User: The target is a DUF3194 domain-containing protein from Haloprofundus: MSVQKLPSVSASADLTVFVSRDASGDLRTAVRERLRKLDGVTNVEAFELCGLRPGLNDLTVEVRATLVVELDVDAGEGATARRDAAALEAQLLDSFGVKRASVVSEVRDVRDA

The starting binder is a nanobody: EVQLVESGGGLVQAGGSLRLSCAASGFTVEYRTMGWYRQAPGKQRVVVASIRASGSTNYANSVKGRFTISRDNAKNTVYLQMNSLKPEDTAVYYCARKGYRDGRWQWSWGQGTQVTVSS

This is the structural model for those sequences.
Amino acid sequence: MSVQKLPSVSASADLTVFVSRDASGDLRTAVRERLRKLDGVTNVEAFELCGLRPGLNDLTVEVRATLVVELDVDAGEGATARRDAAALEAQLLDSFGVKRASVVSEVRDVRDA
Amino acid sequence: EVQLVESGGGLVQAGGSLRLSCAASGFTVEYRTMGWYRQAPGKQRVVVASIRASGSTNYANSVKGRFTISRDNAKNTVYLQMNSLKPEDTAVYYCARKGYRDGRWQWSWGQGTQVTVSS
């Protein structure tokens, strides 16, 4: 089989994200929409708001989220938990509006889902 | 495997237009920041345009108003529409995405497609 897709993984992460003050509705809805648009995120399974700091034009929100992510890693190298967590942190941090990302759970392959 | 295949390059006269395509496989362009870079002879590869997962776009000042990056998520393809081409736009154009390789978060490139603009 010559076609190998990027792995889909599930993990929990602590994130610090910016959310626009102009966001519709309540804060929870605004945070979910931000999380849905992070690089590689295909599903937001759950999240918990852990902190909030207002800024001039946005809110800084601390959140713990359980995410399903298409993880952009080189399949030619053997996978390790440390490599996968580092890759996921880097991928999430590359997203617009993410100030901090720290993986806080085991990164689990979701290919059977 | 992950692949980026550029097409649509060629020879065009100044003032003309070209549309570049980047067919992606092994990952989903909708969920990624994608970019177009170019490299003129003897120069470094530089960013031309990018599109984020959110759909927001950015352009180099030298191409703003003339080039448009877009994507067709159903075809898993990214485009660069290039209008009002100038000889200075002559370069190899590369489709790019970021990924984790060799312990680093870094750009990964297609093979490139040549664009030549004659005066």

How does it sit on the target?

Reply: All structures and binding changes here come from a computational model that assesses predicted interfaces, so nothing is measured. Numbering runs sequentially along each chain, without an antibody scheme, and residues belong to the binder unless labelled as the target's.

Glu1, Val2, Gly26 and Phe27 hold the target's N-terminal loop around Gln4 and Leu6. In CDR1, Thr28 and Arg32 bond to target Glu70, while CDR2 rests against target Lys37 and Phe96. Arg32, Arg97 and Arg101 form salt bridges with target Asp72, and CDR3 lays Tyr100 and Trp105 along the target's helix from Arg83 to Asp94.

This design is the reference. Each round mutates the reference, and only a variant that ranks higher replaces it.

User: Lys98 forms a salt bridge with target Asp94, and Gly99 grazes target Asp72. What do K98G and G99L do?

Reply: Predicted binding is greatly reduced, and the variant has no reliable placement, so its contacts are unknown. Glycine cannot supply the salt bridge, and leucine may crowd the target's loop.

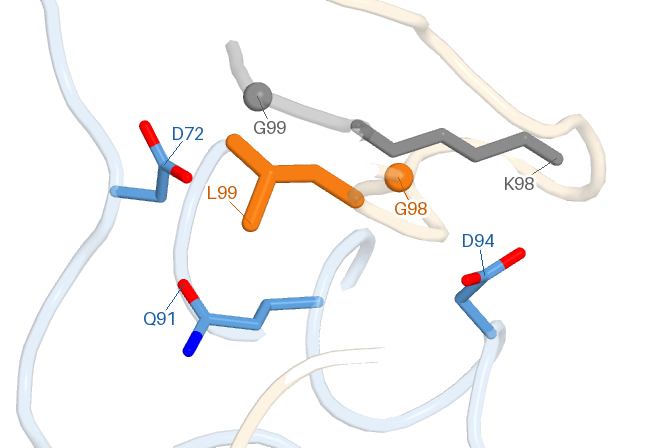
K98G and G99L near target Asp72, Gln91 and Asp94, with old side chains gray, new ones orange and target residues blue. Only one of the repeated predictions is pictured each time, with dashes for its possible hydrogen bonds; some don't hold up in repeat predictions, and the text doesn't count them.

User: Tyr100 lies against target Arg83, Ala86 and Ala87, and Arg101 pairs with target Asp72. How about Y100T with R101G?

Reply: The pair ranks far lower, with no dependable pose. Threonine probably covers much less of the helix than an aromatic ring, while glycine removes a charge suited to this acidic surface.

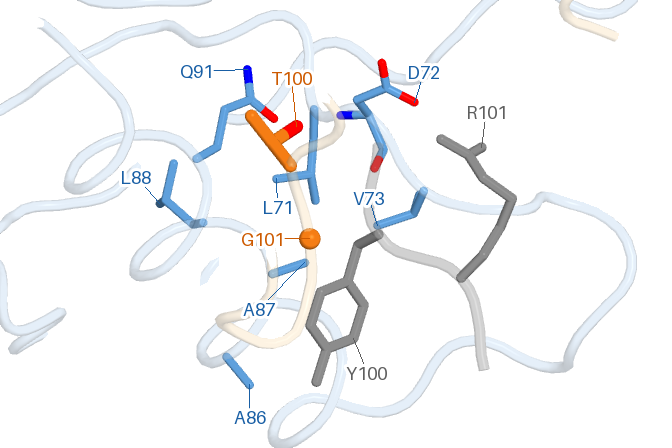
Y100T and R101G near target Asp72, Ala86 and Ala87.

User: What about F27R, R52H and G99A? Phe27 touches target Leu6, Arg52 meets target Phe96, and Gly99 brushes target Asp72.

Reply: Together they are expected to hurt. The binding geometry is uncertain, but a charged arginine seems a poor substitute for phenylalanine beside a leucine. The other two mutations may also contribute.

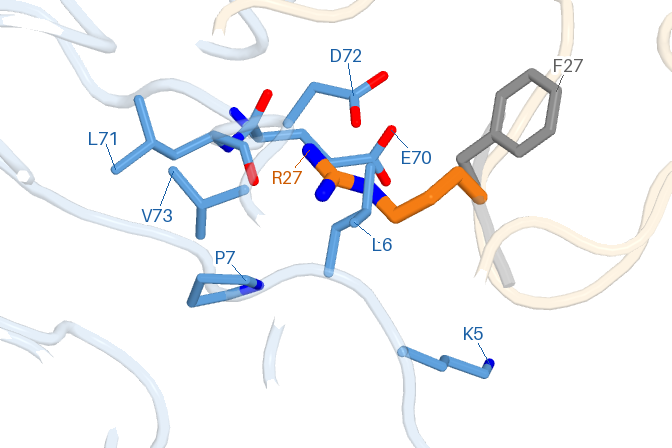
F27R near target Lys5, Leu6 and Glu70.

User: Gly26 makes a backbone hydrogen bond with target Leu6, and Arg101 bridges to target Asp72. How do G26E and R101L fare?

Reply: They are predicted to diminish binding, and the new contacts are unresolved. Glycine may permit a backbone shape that glutamate resists, and leucine cannot form a salt bridge.

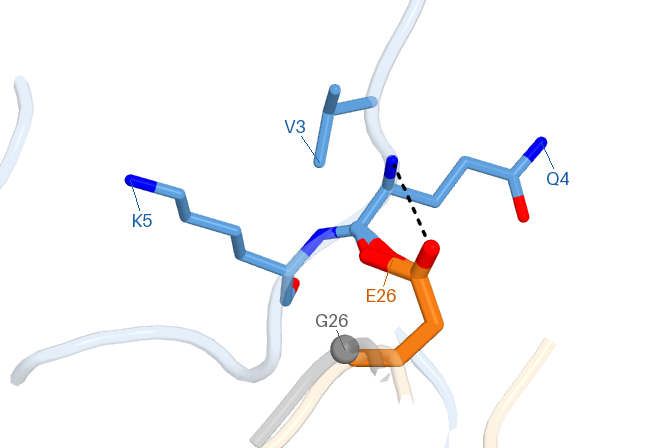
G26E near target Val3, Gln4 and Lys5.

User: Thr28 hydrogen-bonds to target Glu70, and Tyr100 covers the target's helix. What happens with T28D and Y100D?

Reply: Predicted binding is sharply reduced, and no trustworthy arrangement emerges. Asp28 would likely repel target Glu70, while Asp100 would put a charge against small nonpolar side chains.

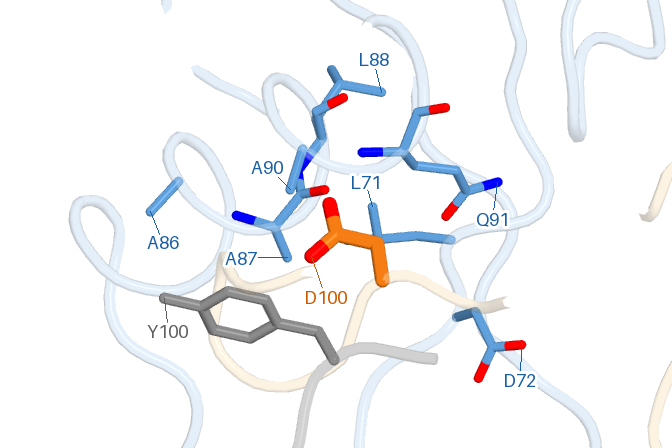
Y100D near target Asp72, Ala86, Ala87 and Ala90.

User: And R97Y with Y100K, where Arg97 pairs with target Asp72 and Tyr100 leans on target Arg83 and the nearby alanines?

Reply: This variant ranks far below the reference and cannot be placed reliably. It gives up a salt bridge, and lysine is probably a poor replacement for a broad ring, especially near the positive target Arg83.

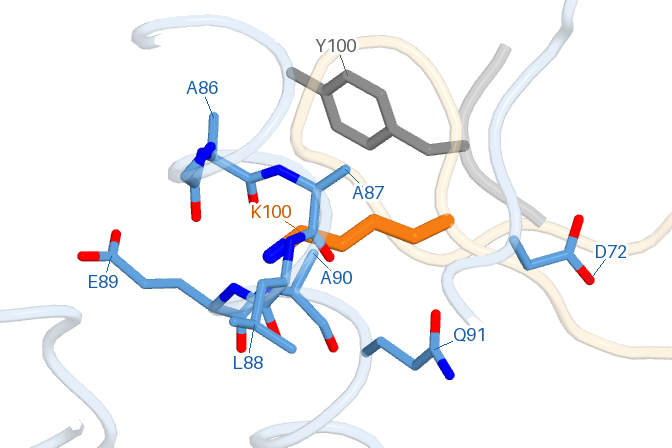
Y100K near target Ala86, Ala87 and Ala90.

User: Tyr31 contacts target Gly40 and Thr42, while Ala53 only just reaches target Lys37 and Asp39. What do Y31I and A53V do?

Reply: They are predicted to boost binding greatly, and both enter the reference. Ile31 keeps the backbone hydrogen bond and packing with target Gly40, but now leans on target Glu70 instead of Thr42. Val53 settles against target Lys37. The compact isoleucine may fit better than the ring, and valine's extra methyl groups may reach the lysine's hydrocarbon stem. Neither mutation can be credited alone.

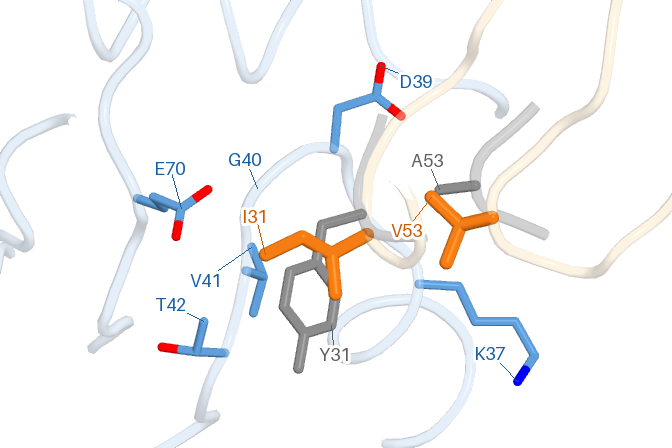
Y31I and A53V near target Lys37, Gly40, Thr42 and Glu70.

User: Ile31 now meets target Gly40 and Glu70, Arg52 target Phe96, and Val53 target Lys37. What about I31Q, R52E and V53W?

Reply: The combination is expected to hurt badly, and its pose is uncertain. Glutamine may weaken nonpolar packing, glutamate brings negative charge toward an already acidic site, and tryptophan may be too large for valine's place.

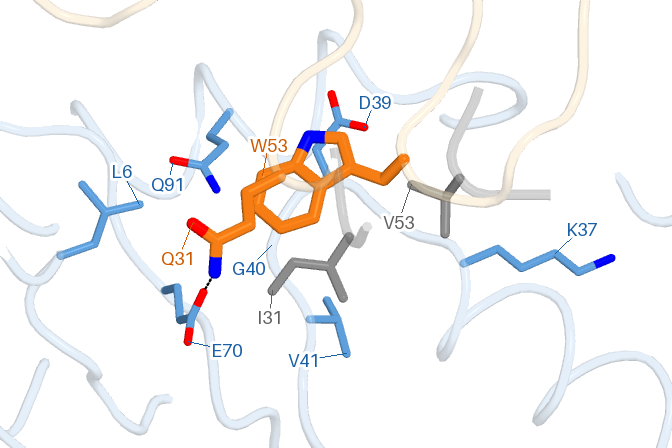
V53W and I31Q near target Lys37, Gly40 and Glu70.

User: How do F27N and R52H do, given that Phe27 rests on target Leu6 and Arg52 on target Phe96?

Reply: They rank far lower, without a credible pose. Asparagine likely offers the leucine too little nonpolar surface. However, both rounds that replace Phe27 so far also carry R52H, so the two effects cannot be separated.

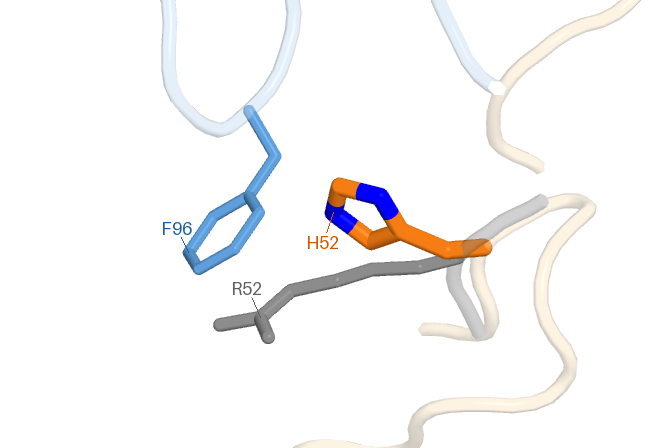
R52H beside target Phe96.

User: In the reference, Gly99 grazes target Asp72, Arg101 now lies against target Asp74, and Trp105 contacts target Asp72, Ala90, Gln91 and Asp94, hydrogen-bonding to the last. What do G99A, R101K and W105L do?

Reply: Predicted binding is improved, and all three are carried forward. Lys101 keeps the packing on target Asp74 and adds a salt bridge to it. Leu105 touches only target Ala90 and Asp94, without the hydrogen bond, and Ala99 lightly brushes target Asp72 through Asp74.

Elsewhere, Arg97 trades its salt bridge with target Asp72 for a hydrogen bond to the backbone of target Val73. Val2 gains contact with target Lys5 and Ala75, and Thr33 loses a backbone hydrogen bond to target Asp39. The gain may reflect a better overall fit against the target's acidic loop, though no single mutation is isolated.

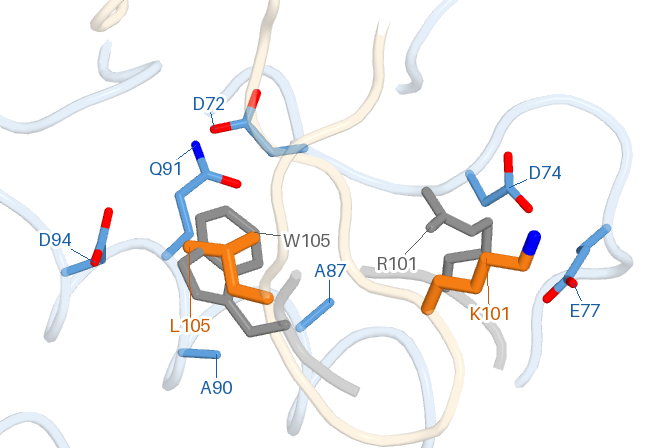
W105L and R101K near target Asp74, Ala90 and Asp94.

User: Phe27 touches target Leu6, Tyr100 now spans target Val73 and the helix, and Lys101 pairs with target Asp74. What about F27T, Y100N and K101R?

Reply: They are predicted to impair binding severely, leaving the contacts unclear. Earlier references accommodate Arg101, so the loss of two aromatic rings is the likelier cause.

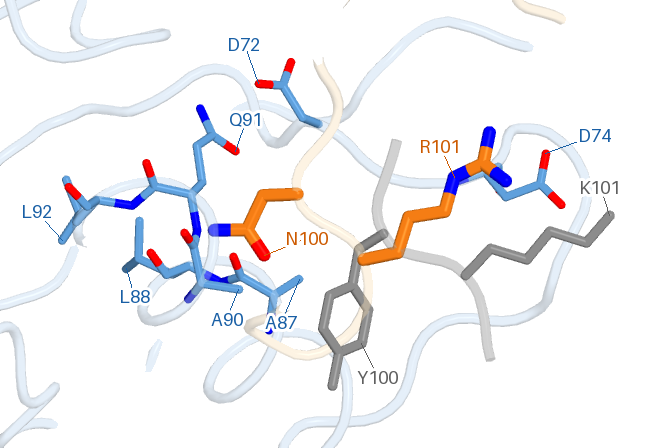
Y100N and K101R near target Asp72, Asp74, Ala87 and Ala90.

User: Arg97 bonds to the backbone of target Val73, Lys98 pairs with target Asp94, and Tyr100 lines the helix. How do R97K, K98R and Y100H fare?

Reply: Predicted binding is greatly reduced, with no reliable pose. Both positive charges and an aromatic ring remain, which suggests that exact size, reach or polarity matters in at least one of these positions.

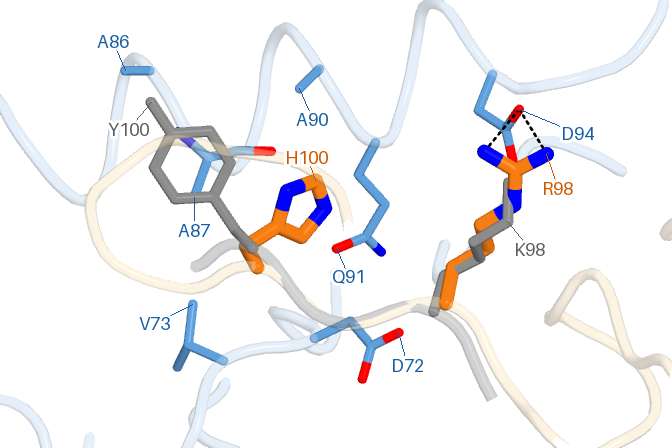
Y100H and K98R near target Val73, Ala87, Ala90 and Asp94.

User: What happens with I31Y and L105R? Ile31 sits against target Gly40 and Glu70, and Leu105 against target Ala90 and Asp94.

Reply: The variant ranks much lower, and its placement is doubtful. Restoring Tyr31 may undo part of the earlier gain. Arginine could in principle pair with target Asp94, but may suit the nonpolar target Ala90 poorly.

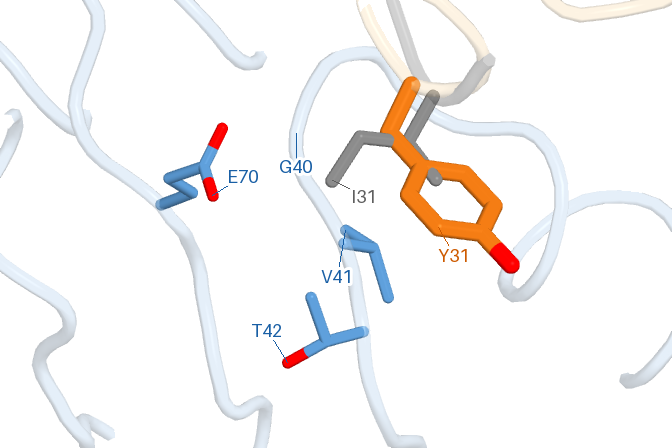
I31Y near target Gly40, Thr42 and Glu70.

User: Thr33 still hydrogen-bonds to target Asp39 through its side chain, and Tyr100 covers target Val73 and the helix. And T33P with Y100T?

Reply: These are expected to hurt considerably, and the interface is unresolved. Proline removes the hydroxyl and may distort the backbone, while Thr100 again probably leaves the helix poorly covered.

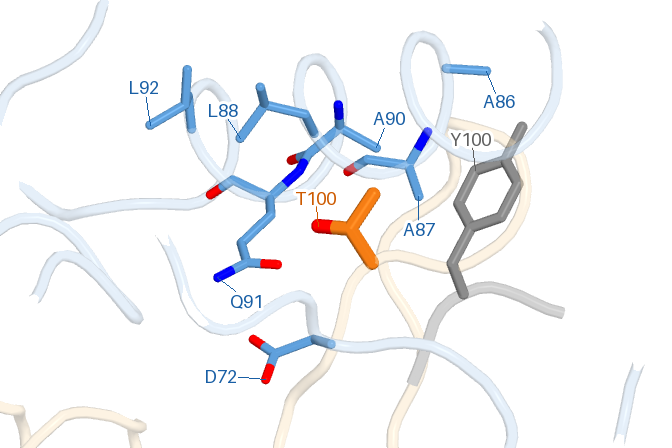
Y100T near target Ala86, Ala87 and Ala90.

User: Arg52 rests on target Phe96, and Lys101 bridges to target Asp74. What do R52Y and K101H do?

Reply: They are predicted to diminish binding strongly, with no convincing pose. Histidine is shorter than lysine and mostly neutral, so the salt bridge is probably lost. Tyrosine could plausibly pack against phenylalanine, and the contacts do not explain its part.

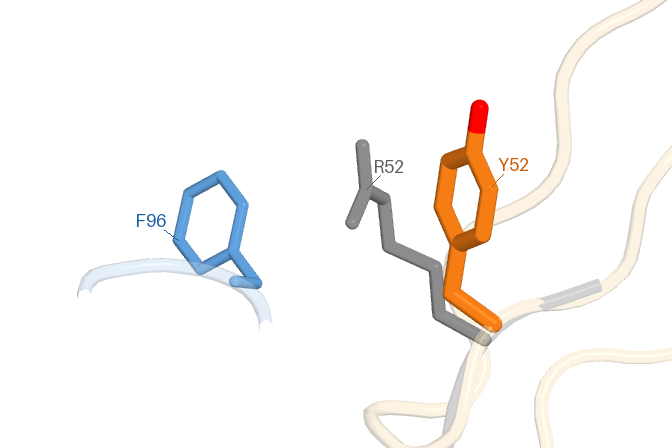
R52Y beside target Phe96.

User: How about R97Y and Y100V? Arg97 bonds to target Val73, and Tyr100 adds backbone hydrogen bonds with target Asp72 and Asp74 to its helix contacts.

Reply: The pair ranks far lower and lacks a dependable placement. Valine could keep the backbone bonds and is nonpolar, so it may be the ring's reach that is missed. Tyr97 also removes a positive charge beside the acidic loop.

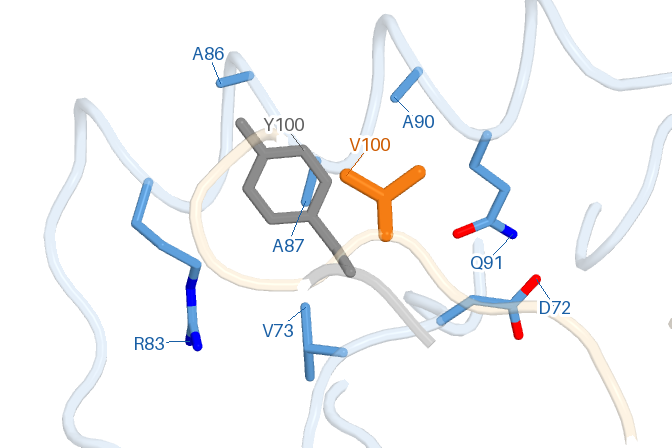
Y100V near target Val73, Arg83, Ala87 and Ala90.

User: Gly26 bonds to the backbone of target Leu6, and Tyr100 joins the target's loop and helix. What comes of G26D and Y100N?

Reply: Predicted binding is heavily reduced, and the geometry is uncertain. Aspartate may strain the backbone at position 26, as glutamate might, and asparagine likely cannot replace the tyrosine's packing.

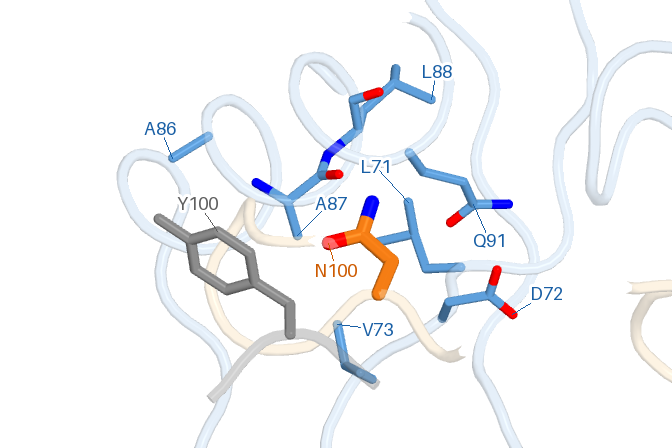
Y100N near target Asp72, Val73, Ala86 and Ala87.

User: Val53 now contacts target Lys37 and Asp39, Ser54 skims that lysine, and Arg97 bonds to target Val73. What about V53L, S54E and R97P?

Reply: The trio is predicted to impair binding greatly, with no clear pose. Proline cannot donate arginine's hydrogen bond and may bend the base of CDR3. Leucine may also crowd its site, and any attraction between Glu54 and target Lys37 appears insufficient to compensate.

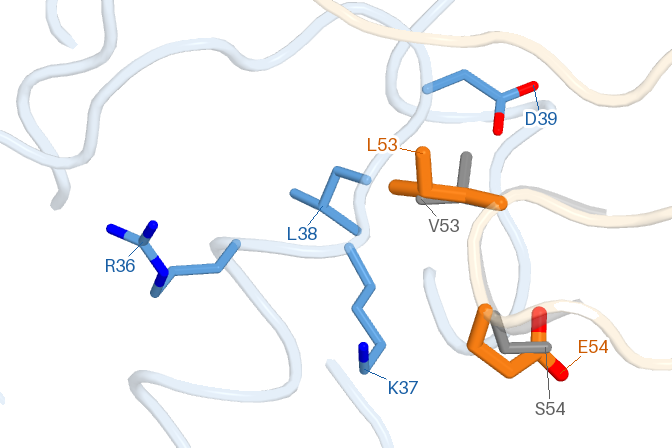
V53L and S54E near target Lys37 and Asp39.

User: Arg32 pairs with target Glu70 and Asp72, Val53 meets target Lys37 and Asp39, and Ala99 brushes the acidic loop. How do R32T, V53D and A99H fare?

Reply: They rank far below the reference, and their contacts cannot be trusted. Threonine forfeits the salt bridges, aspartate may repel target Asp39, and histidine, like leucine earlier, may be too bulky at position 99.

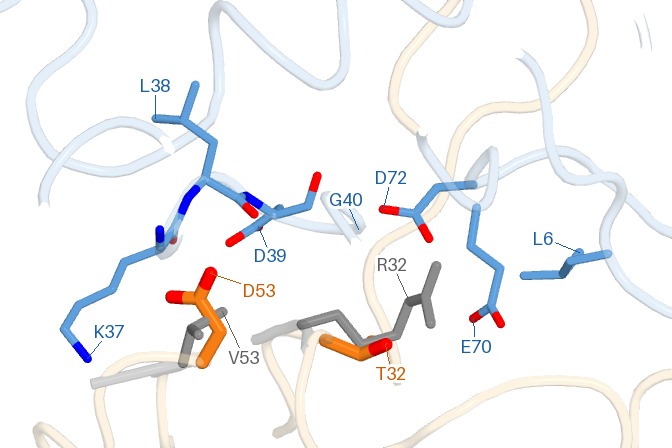
R32T and V53D near target Lys37, Asp39, Glu70 and Asp72.

User: Which design ranks highest overall?

Reply: The one carrying Y31I, A53V, G99A, R101K and W105L ranks far higher than the start and has a confidently predicted interface.

Its sequence is: EVQLVESGGGLVQAGGSLRLSCAASGFTVEIRTMGWYRQAPGKQRVVVASIRVSGSTNYANSVKGRFTISRDNAKNTVYLQMNSLKPEDTAVYYCARKAYKDGRLQWSWGQGTQVTVSS

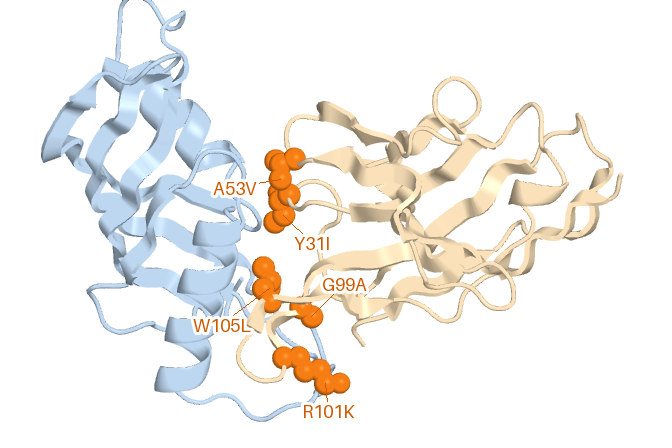
The whole final complex, with the target pale blue, the binder pale orange and side chains that differ from the start as orange spheres.

User: What does this target want from a binder?

Reply: Every round combines mutations, so preferences at single positions are inferred. The predictions most consistently favor Tyr100, whose ring covers target Val73 and the alanine-rich helix while its backbone bonds to the acidic loop. Every variant replacing it ranks far lower.

They also favor well-placed positive side chains: Arg32 at target Glu70 and Asp72, Lys98 at target Asp94, Lys101 at target Asp74, and Arg97 at the backbone of target Val73. Moderate nonpolar side chains suit positions 31, 53 and 105, with a small one at 99. Gly26 and Phe27 hold target Leu6, Arg52 meets target Phe96, and the hydroxyls of Thr28 and Thr33 bond to target Glu70 and Asp39.

The predictions disfavor variants that add acidic residues at this interface, remove the rings at 27 or 100, put bulky side chains at 53 or 99, or introduce proline at 33 or 97.